# A minibinder against an Actinomycetes multicopper oxidase

An isoleucine on a loop of the target, a multicopper oxidase family protein from Actinomycetes, meets a cluster of hydrophobic side chains from a 76-residue minibinder.

Target sequence: MVDGLKRYLPSGLRDITERLIALKDFQVKKGAIPTANIDSGAPTTRTVNGLVNPVISIRPGETQLWRLANIGADIAYNVQLQGSRFTVLAQDANPVDRTWSDEALLMPPGSRFDVLVQGPPEGRTRLITTAYSTGPGGDSYPETTLATLVSSGSPVRQAAIPADFAEIDDLSHDPVAQRRTITFSENDQTNQFFINGKQWAADRIDVRAKLNTTEEWVIRNVSDEQHTFHVHVNDFQLMSVNGNPYHFRGWQDTVQLPVHGEVVIRMRFRNFTGKYPYHCHILNHEDNGMMANIEVVP

Starting binder: GEEEMLEKIVEKLREFGYSEEEIREVVEELRRIFDGYEGKDPDEREKALIEALDYMFEYFDLYEVEVLFDIIIENL

A model of the two together, with the target as the first chain:
Amino acid sequence: MVDGLKRYLPSGLRDITERLIALKDFQVKKGAIPTANIDSGAPTTRTVNGLVNPVISIRPGETQLWRLANIGADIAYNVQLQGSRFTVLAQDANPVDRTWSDEALLMPPGSRFDVLVQGPPEGRTRLITTAYSTGPGGDSYPETTLATLVSSGSPVRQAAIPADFAEIDDLSHDPVAQRRTITFSENDQTNQFFINGKQWAADRIDVRAKLNTTEEWVIRNVSDEQHTFHVHVNDFQLMSVNGNPYHFRGWQDTVQLPVHGEVVIRMRFRNFTGKYPYHCHILNHEDNGMMANIEVVP
Amino acid sequence: GEEEMLEKIVEKLREFGYSEEEIREVVEELRRIFDGYEGKDPDEREKALIEALDYMFEYFDLYEVEVLFDIIIENL
């Protein structure tokens, strides 16, 4: 979520109403489920801001700024406002280069979106997560109502939606200092998770990168389930998904890896030397070995 | 209330292993964000929650954000 986001909006929208959509599941409030981990096998209840199916108010034609965050460590959401579209302004706290419109937002653990929503005609609609599967080796999540949108009150003239937003360097034009293949894999029978055939080791450097260079990473998932790639410190730009060029939109820190598929990213190492991790953002996978270290050196 | 919320957050940050100086800085920022929150309308409450979550995503791991946000929501 971006604190300075409003400076990119037309002046008529700088006093815009903001809504928080914090997605989190809660386990049934009985018995101790003690742990730092979210239990990946237990039934849970989906909430918005800790509430089951809260009401969100909007006026017909009103433009609101919605701040969405998946703060759960396990569940992906495919968020849809029925009968409406989202205009994306920011992804993972990064303003986008050009806004785009989507019917749904795929939100893996820890992902964030800042979007515009325009009030539908008077009435009620549902904010949902659609049915979603992370693959034959993963989980299936049924369609679930997250919140009820109530459009009521005095109509507002619809505002124009900006097309150009932030100015962002496109890394596709950078010289590439290093090209790497990063492979996510698992052993289903042992519940072990690997990056390039290795489990987490706190004192091992798995990638060494040079400050002020750009690298291209091919991140492959050879598993029967999706994984969520996340990197600390240095955000990345997505170049392609399964060989299909990705339309440039800006920076992000999290991307879902397709089952038996790949993504290509570019990273530019600036402003930091030292060690930090990259990992699957699903906490159970991270805790069972799906984490690695990168060191940035001068 | 706010003071009960902050006390629980302090306890949790100690469990996470943060120093007393780090805890003081977090508490000061959260106190600033929620200052005068009680008695404000729902829109101002939601704006404070947005600012708090934005701050927490900047400084904490995802599961720490999850835990701290639960405390905030339960004790508001």

That isoleucine is the target's Ile71. The site also includes nonpolar Leu20 and Ala69 and positively charged Arg19 and Lys24, all on strands, and the binder faces it with helices 3 and 4. Every structure and shift in binding here is computed, and none is confirmed by measurement. Each design is made from and compared with the parent, the best binder so far.

## 1. p.Phe57Val

Relative to the parent, p.Phe57Val is predicted to bind far worse. On helix 3, Phe57 lies against the target's Ala69, Ile71 and Arg112, whereas valine only grazes Arg112 and seems too short to fill the space. Binder Ile73 gains contact with target Asn49, but binder Glu46 loses its salt bridge to Arg19. Phenylalanine stays.

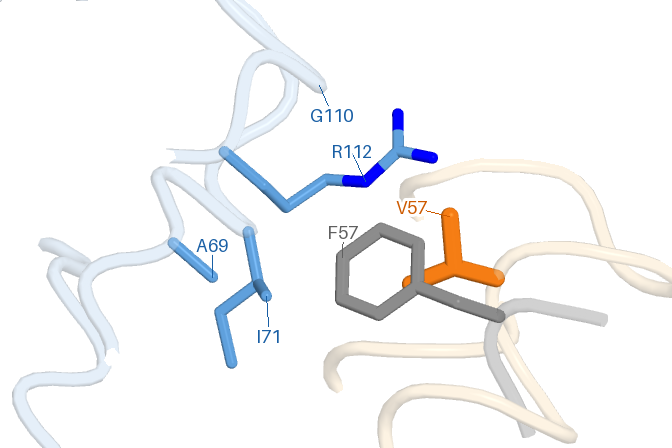
The p.Phe57Val change, old side chain gray and new orange, with target Ala69, Ile71, Gly110 and Arg112 in blue. Dashes in these pictures mark polar contacts in a single prediction; the text counts only contacts that most of the models share.

## 2. p.Leu49Ile

There is reason to expect that p.Leu49Ile makes binding much weaker. Leu49, on helix 3, just brushes target Leu20, and isoleucine has no lasting contact. The binder shifts, its Asp43 and Glu46 lose their salt bridges to target Arg19, and its Asp54 leaves target Met1. Branching close to the backbone may disturb how the helix sits. The parent stands.

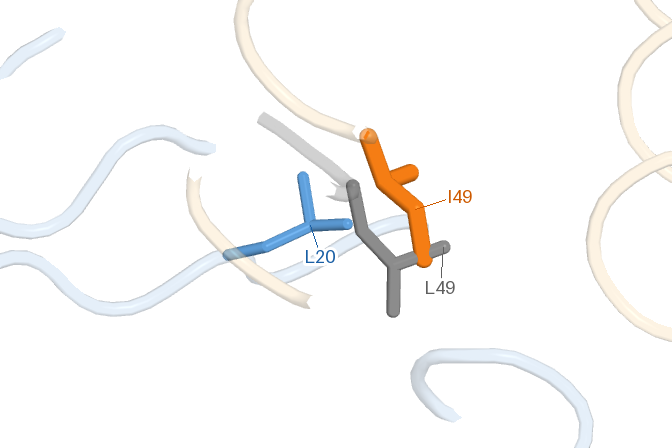
The p.Leu49Ile change beside target Leu20.

## 3. p.Lys47Leu and p.Glu51Asp

Introducing p.Lys47Leu and p.Glu51Asp into helix 3 increases predicted affinity. Lys47 sits near another positive charge, target Lys6, while leucine rests against target Glu18. Position 51 has no steady target contact either way. Relief of repulsion and added packing are plausible reasons, though neither change is tested alone. Both carry forward.

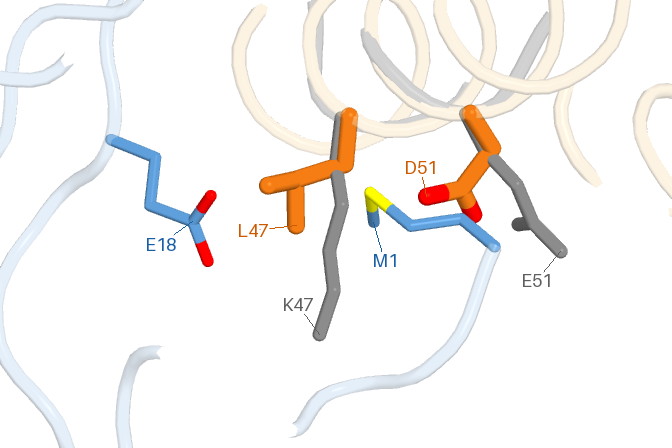
The p.Lys47Leu and p.Glu51Asp changes with target Met1 and Glu18.

## 4. p.Leu47Phe

Swapped into the parent, p.Leu47Phe severely impairs modelled binding. The ring scarcely reaches target Glu18, leucine's partner. Binder Glu46 and Phe69 also lose their packing against target Leu20, and binder Ile50 leaves target Arg67, suggesting that the extra bulk unsettles the wider interface. Leucine is kept.

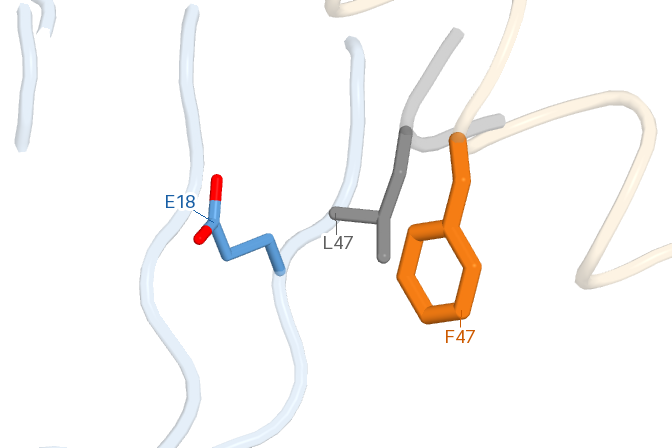
The p.Leu47Phe change beside target Glu18.

## 5. p.Ile50Leu

Predicted affinity for p.Ile50Leu: essentially unaltered. Either isomer on helix 3 touches the target's Met1, Leu20 and Arg67. Elsewhere, gains and losses may cancel: binder Glu66 and Phe69 pick up target Gly72 and Lys24 respectively, while the Glu46 salt bridge and Leu47 contact disappear and binder Asp54 nears the like-charged target Asp3. The parent keeps isoleucine.

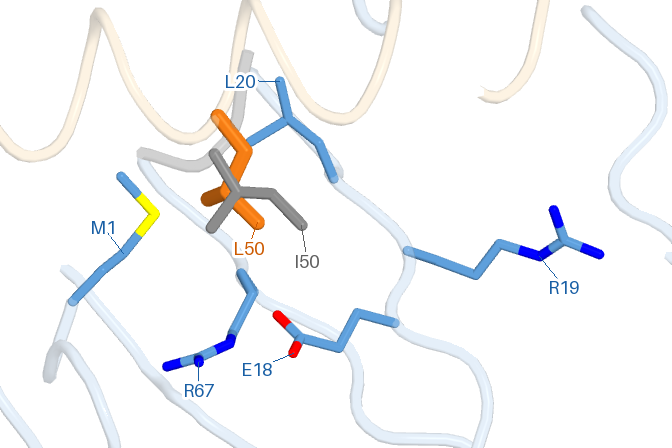
The p.Ile50Leu change among target Met1, Glu18, Arg19, Leu20 and Arg67.

## 6. p.Phe57Arg and p.Tyr63Asp

Relative to the parent, the design with p.Phe57Arg and p.Tyr63Asp is expected to bind far worse. In the parent, Phe57 covers the patch around target Ile71, and Tyr63 on helix 4 meets target Leu283. The new design cannot be placed reliably, so its contacts are unknown. Charges probably suit these nonpolar partners poorly, but the two effects cannot be separated. Both changes are dropped.

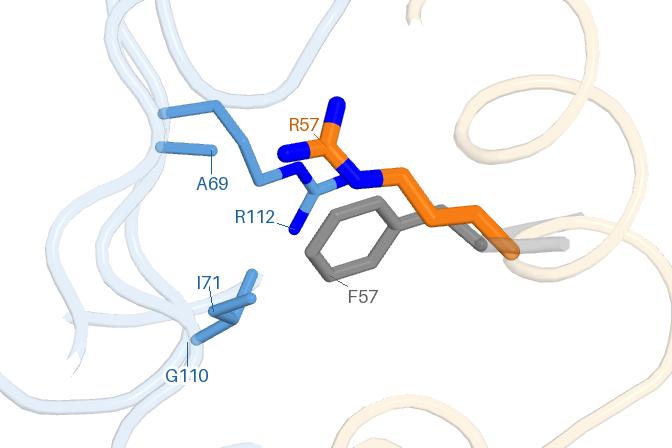
The p.Phe57Arg change with target Ala69, Ile71, Gly110 and Arg112.

## 7. p.Glu46Phe

The expectation is that p.Glu46Phe makes binding much weaker. From helix 3, Glu46 lies along target Arg19, pairs with its charge and hydrogen-bonds to the backbone of target Leu20. Phenylalanine can form neither polar link, which may be why no dependable arrangement of the complex emerges. Glutamate stays.

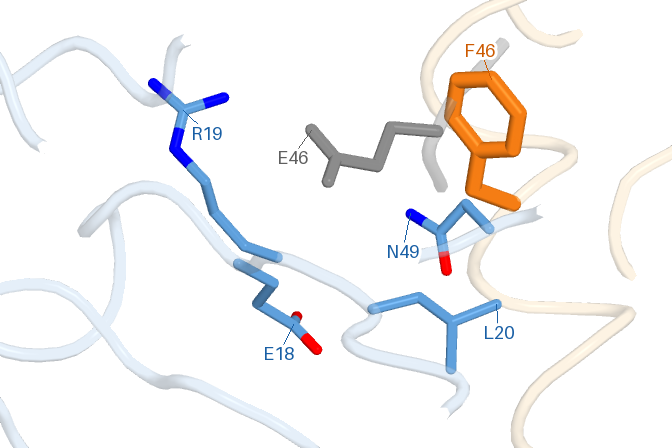
The p.Glu46Phe change near target Glu18, Arg19, Leu20 and Asn49.

## 8. p.Glu46Leu and p.Glu66His

Introducing p.Glu46Leu and p.Glu66His sharply decreases computed affinity. The changes remove the acids that pair with target Arg19 from helix 3 and target Lys24 from helix 4, and the binder's placement becomes uncertain. Lost charge pairing is a likely cause, with each change's share unknown. Neither is retained.

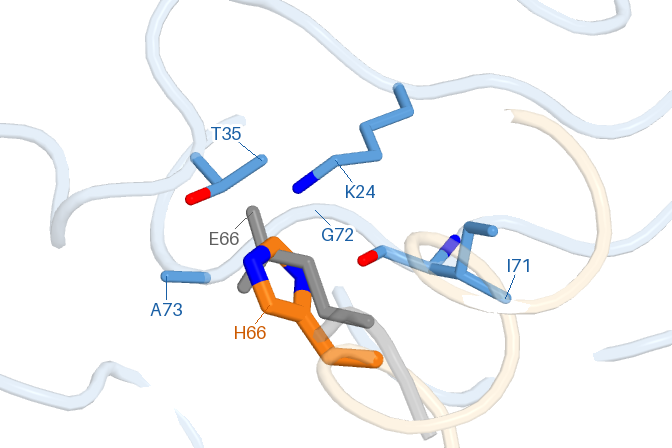
The p.Glu66His change with target Lys24, Thr35, Ile71, Gly72 and Ala73.

## 9. p.Leu53Met

Swapped into the parent, p.Leu53Met boosts predicted binding. The parent's Leu53, on helix 3, touches target Leu20; methionine reaches Ile71 instead. Its longer, flexible chain may fit that surface better, even though binder Glu46 stops packing against Leu20. This design becomes the parent.

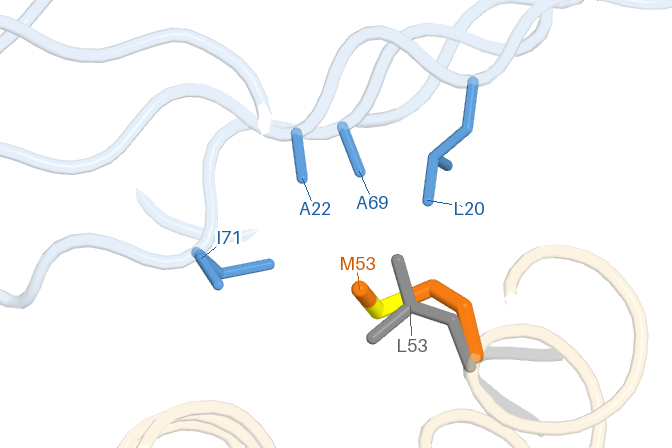
The p.Leu53Met change among target Leu20, Ala22, Ala69 and Ile71.

## 10. p.Glu2Leu and p.Leu62Ile

Predicted affinity for p.Glu2Leu with p.Leu62Ile: compromised. Position 2, on helix 1, has no lasting target contact in either form. On helix 4, Ile62 keeps leucine's contacts with target Gly110 and His281 but loses Ile71 and Pro109. Binder Asp70 also stops packing against target Lys24 and Phe26, while binder Leu49 gains Leu20. Thinner packing may explain the decline, although neither change is isolated. The parent stands.

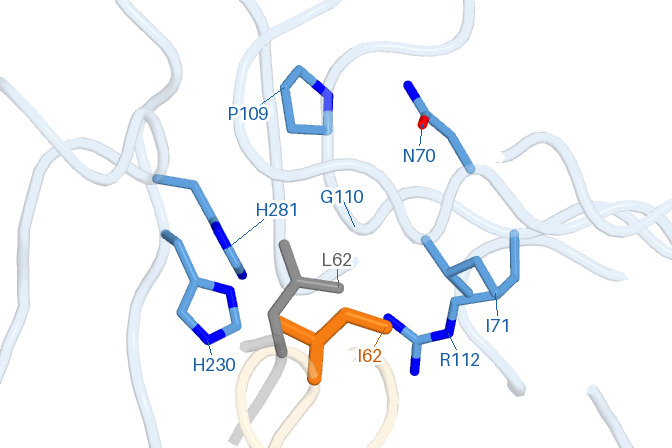
The p.Leu62Ile change with target residues including Ile71, Pro109, Gly110 and His281.

## 11. p.Val65Ile

Relative to the parent, p.Val65Ile is predicted to bind better. Val65, on helix 4, only skims target Ile71, while isoleucine, one carbon larger, settles against it. Closing this small gap appears to outweigh binder Asp70's lost contact with target Phe26. The change carries forward.

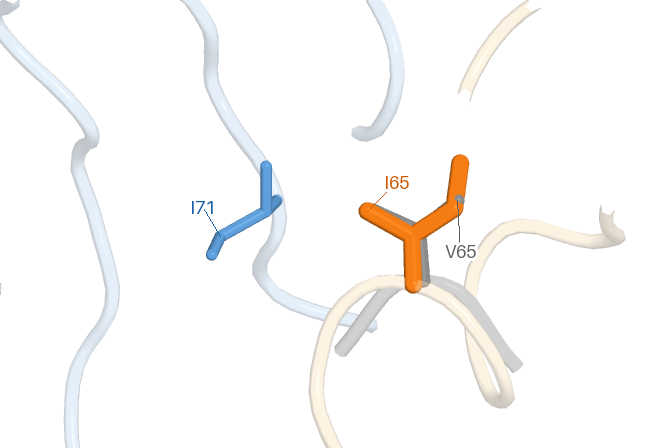
The p.Val65Ile change beside target Ile71.

## 12. p.Glu66Leu

There is reason to expect that p.Glu66Leu makes binding far weaker. Leucine still touches target Lys24 and adds Gly72 and Ala73, but it cannot form glutamate's salt bridge to that lysine. Extra nonpolar contact is apparently a poor substitute for charge pairing here. Glutamate stays.

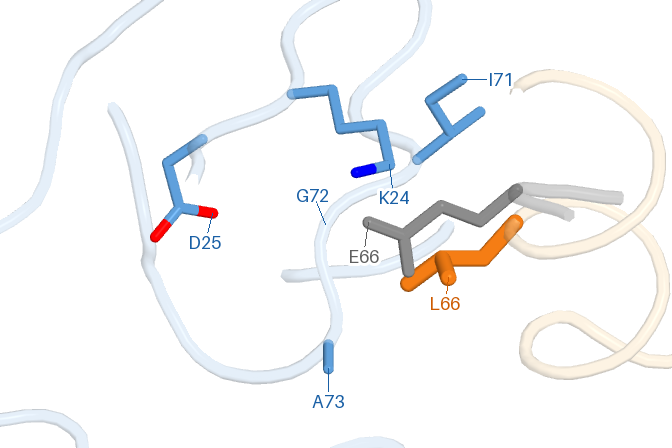
The p.Glu66Leu change near target Lys24, Asp25, Ile71, Gly72 and Ala73.

## 13. p.Leu62Phe

Introducing p.Leu62Phe greatly decreases modelled affinity. The ring keeps target Ile71, Gly110 and His281 and trades Pro109 for Gly72. Meanwhile target Leu20 loses binder Phe69 and gains Met53. These modest exchanges do not fully explain so large a drop, though leucine's shape may matter, since both replacements tried lose Pro109. Leucine is kept.

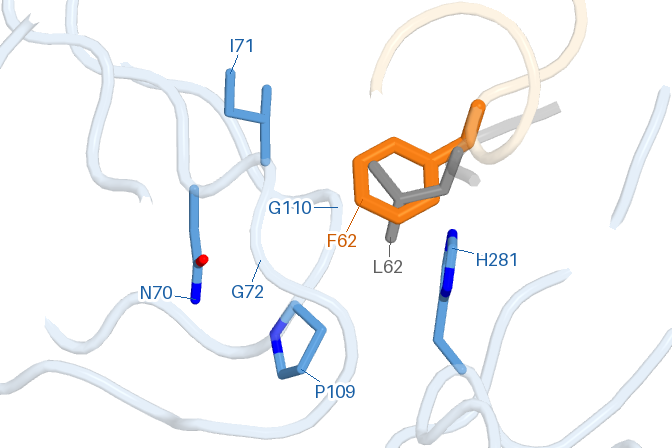
The p.Leu62Phe change with target residues including Ile71, Gly72, Pro109 and His281.

## 14. p.Phe57His

Swapped into the parent, p.Phe57His severely impairs computed binding. Phenylalanine here spans target Ala69, Ile71, Gly110 and Arg112; with histidine, the binder has no trustworthy placement. Alongside the valine and arginine designs, this suggests that the position needs both size and hydrophobicity. The parent stands.

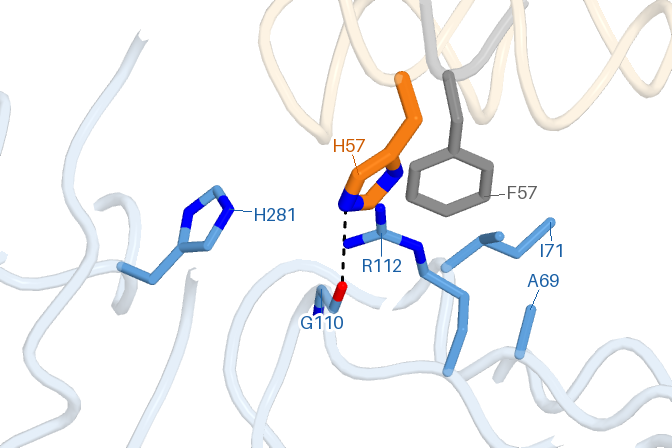
The p.Phe57His change among target Ala69, Ile71, Gly110, Arg112 and His281.

## 15. p.Arg32Gly

Predicted affinity for p.Arg32Gly: about the same. Neither residue at this helix 2 position makes steady contact with the target, which probably explains the tolerance. The change is not kept.

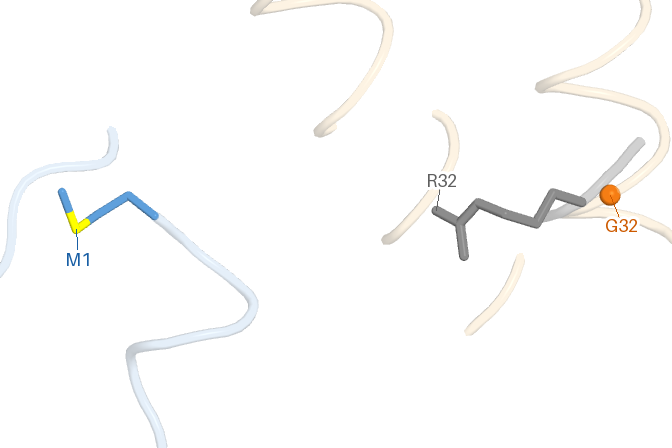
The p.Arg32Gly change with target Met1.

## The resulting binder

The best overall is design 11, which carries p.Lys47Leu, p.Glu51Asp, p.Leu53Met and p.Val65Ile. It is predicted to bind far better than the start, with a confidently modelled interface.

Final sequence: GEEEMLEKIVEKLREFGYSEEEIREVVEELRRIFDGYEGKDPDERELALIDAMDYMFEYFDLYEIEVLFDIIIENL

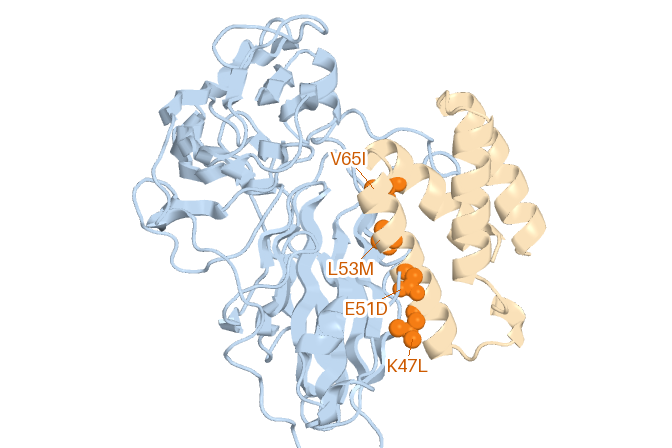
The final complex, target pale blue and binder pale orange, with side chains that differ from the start as orange spheres.

## What this target wants

The predictions favor a close hydrophobic fit around target Ile71, supplied by binder Met53, Phe57, Leu62, Ile65 and Phe69. They prefer a large nonpolar ring at 57, leucine at 62, and slightly longer reach at 53 and 65. Nearby, binder Leu47 meets target Glu18, Tyr63 meets target Leu283, and position 50 accepts isoleucine or leucine.

They also favor acids flanking this patch: binder Asp43 and Glu46 for target Arg19, and binder Glu66 and Asp70 for target Lys24, although only 46 and 66 are tested.

They argue against trading those two glutamates for nonpolar residues, making position 57 small or polar, placing phenylalanine at 47 or 62, and assuming that isoleucine can stand in for leucine, particularly at 49.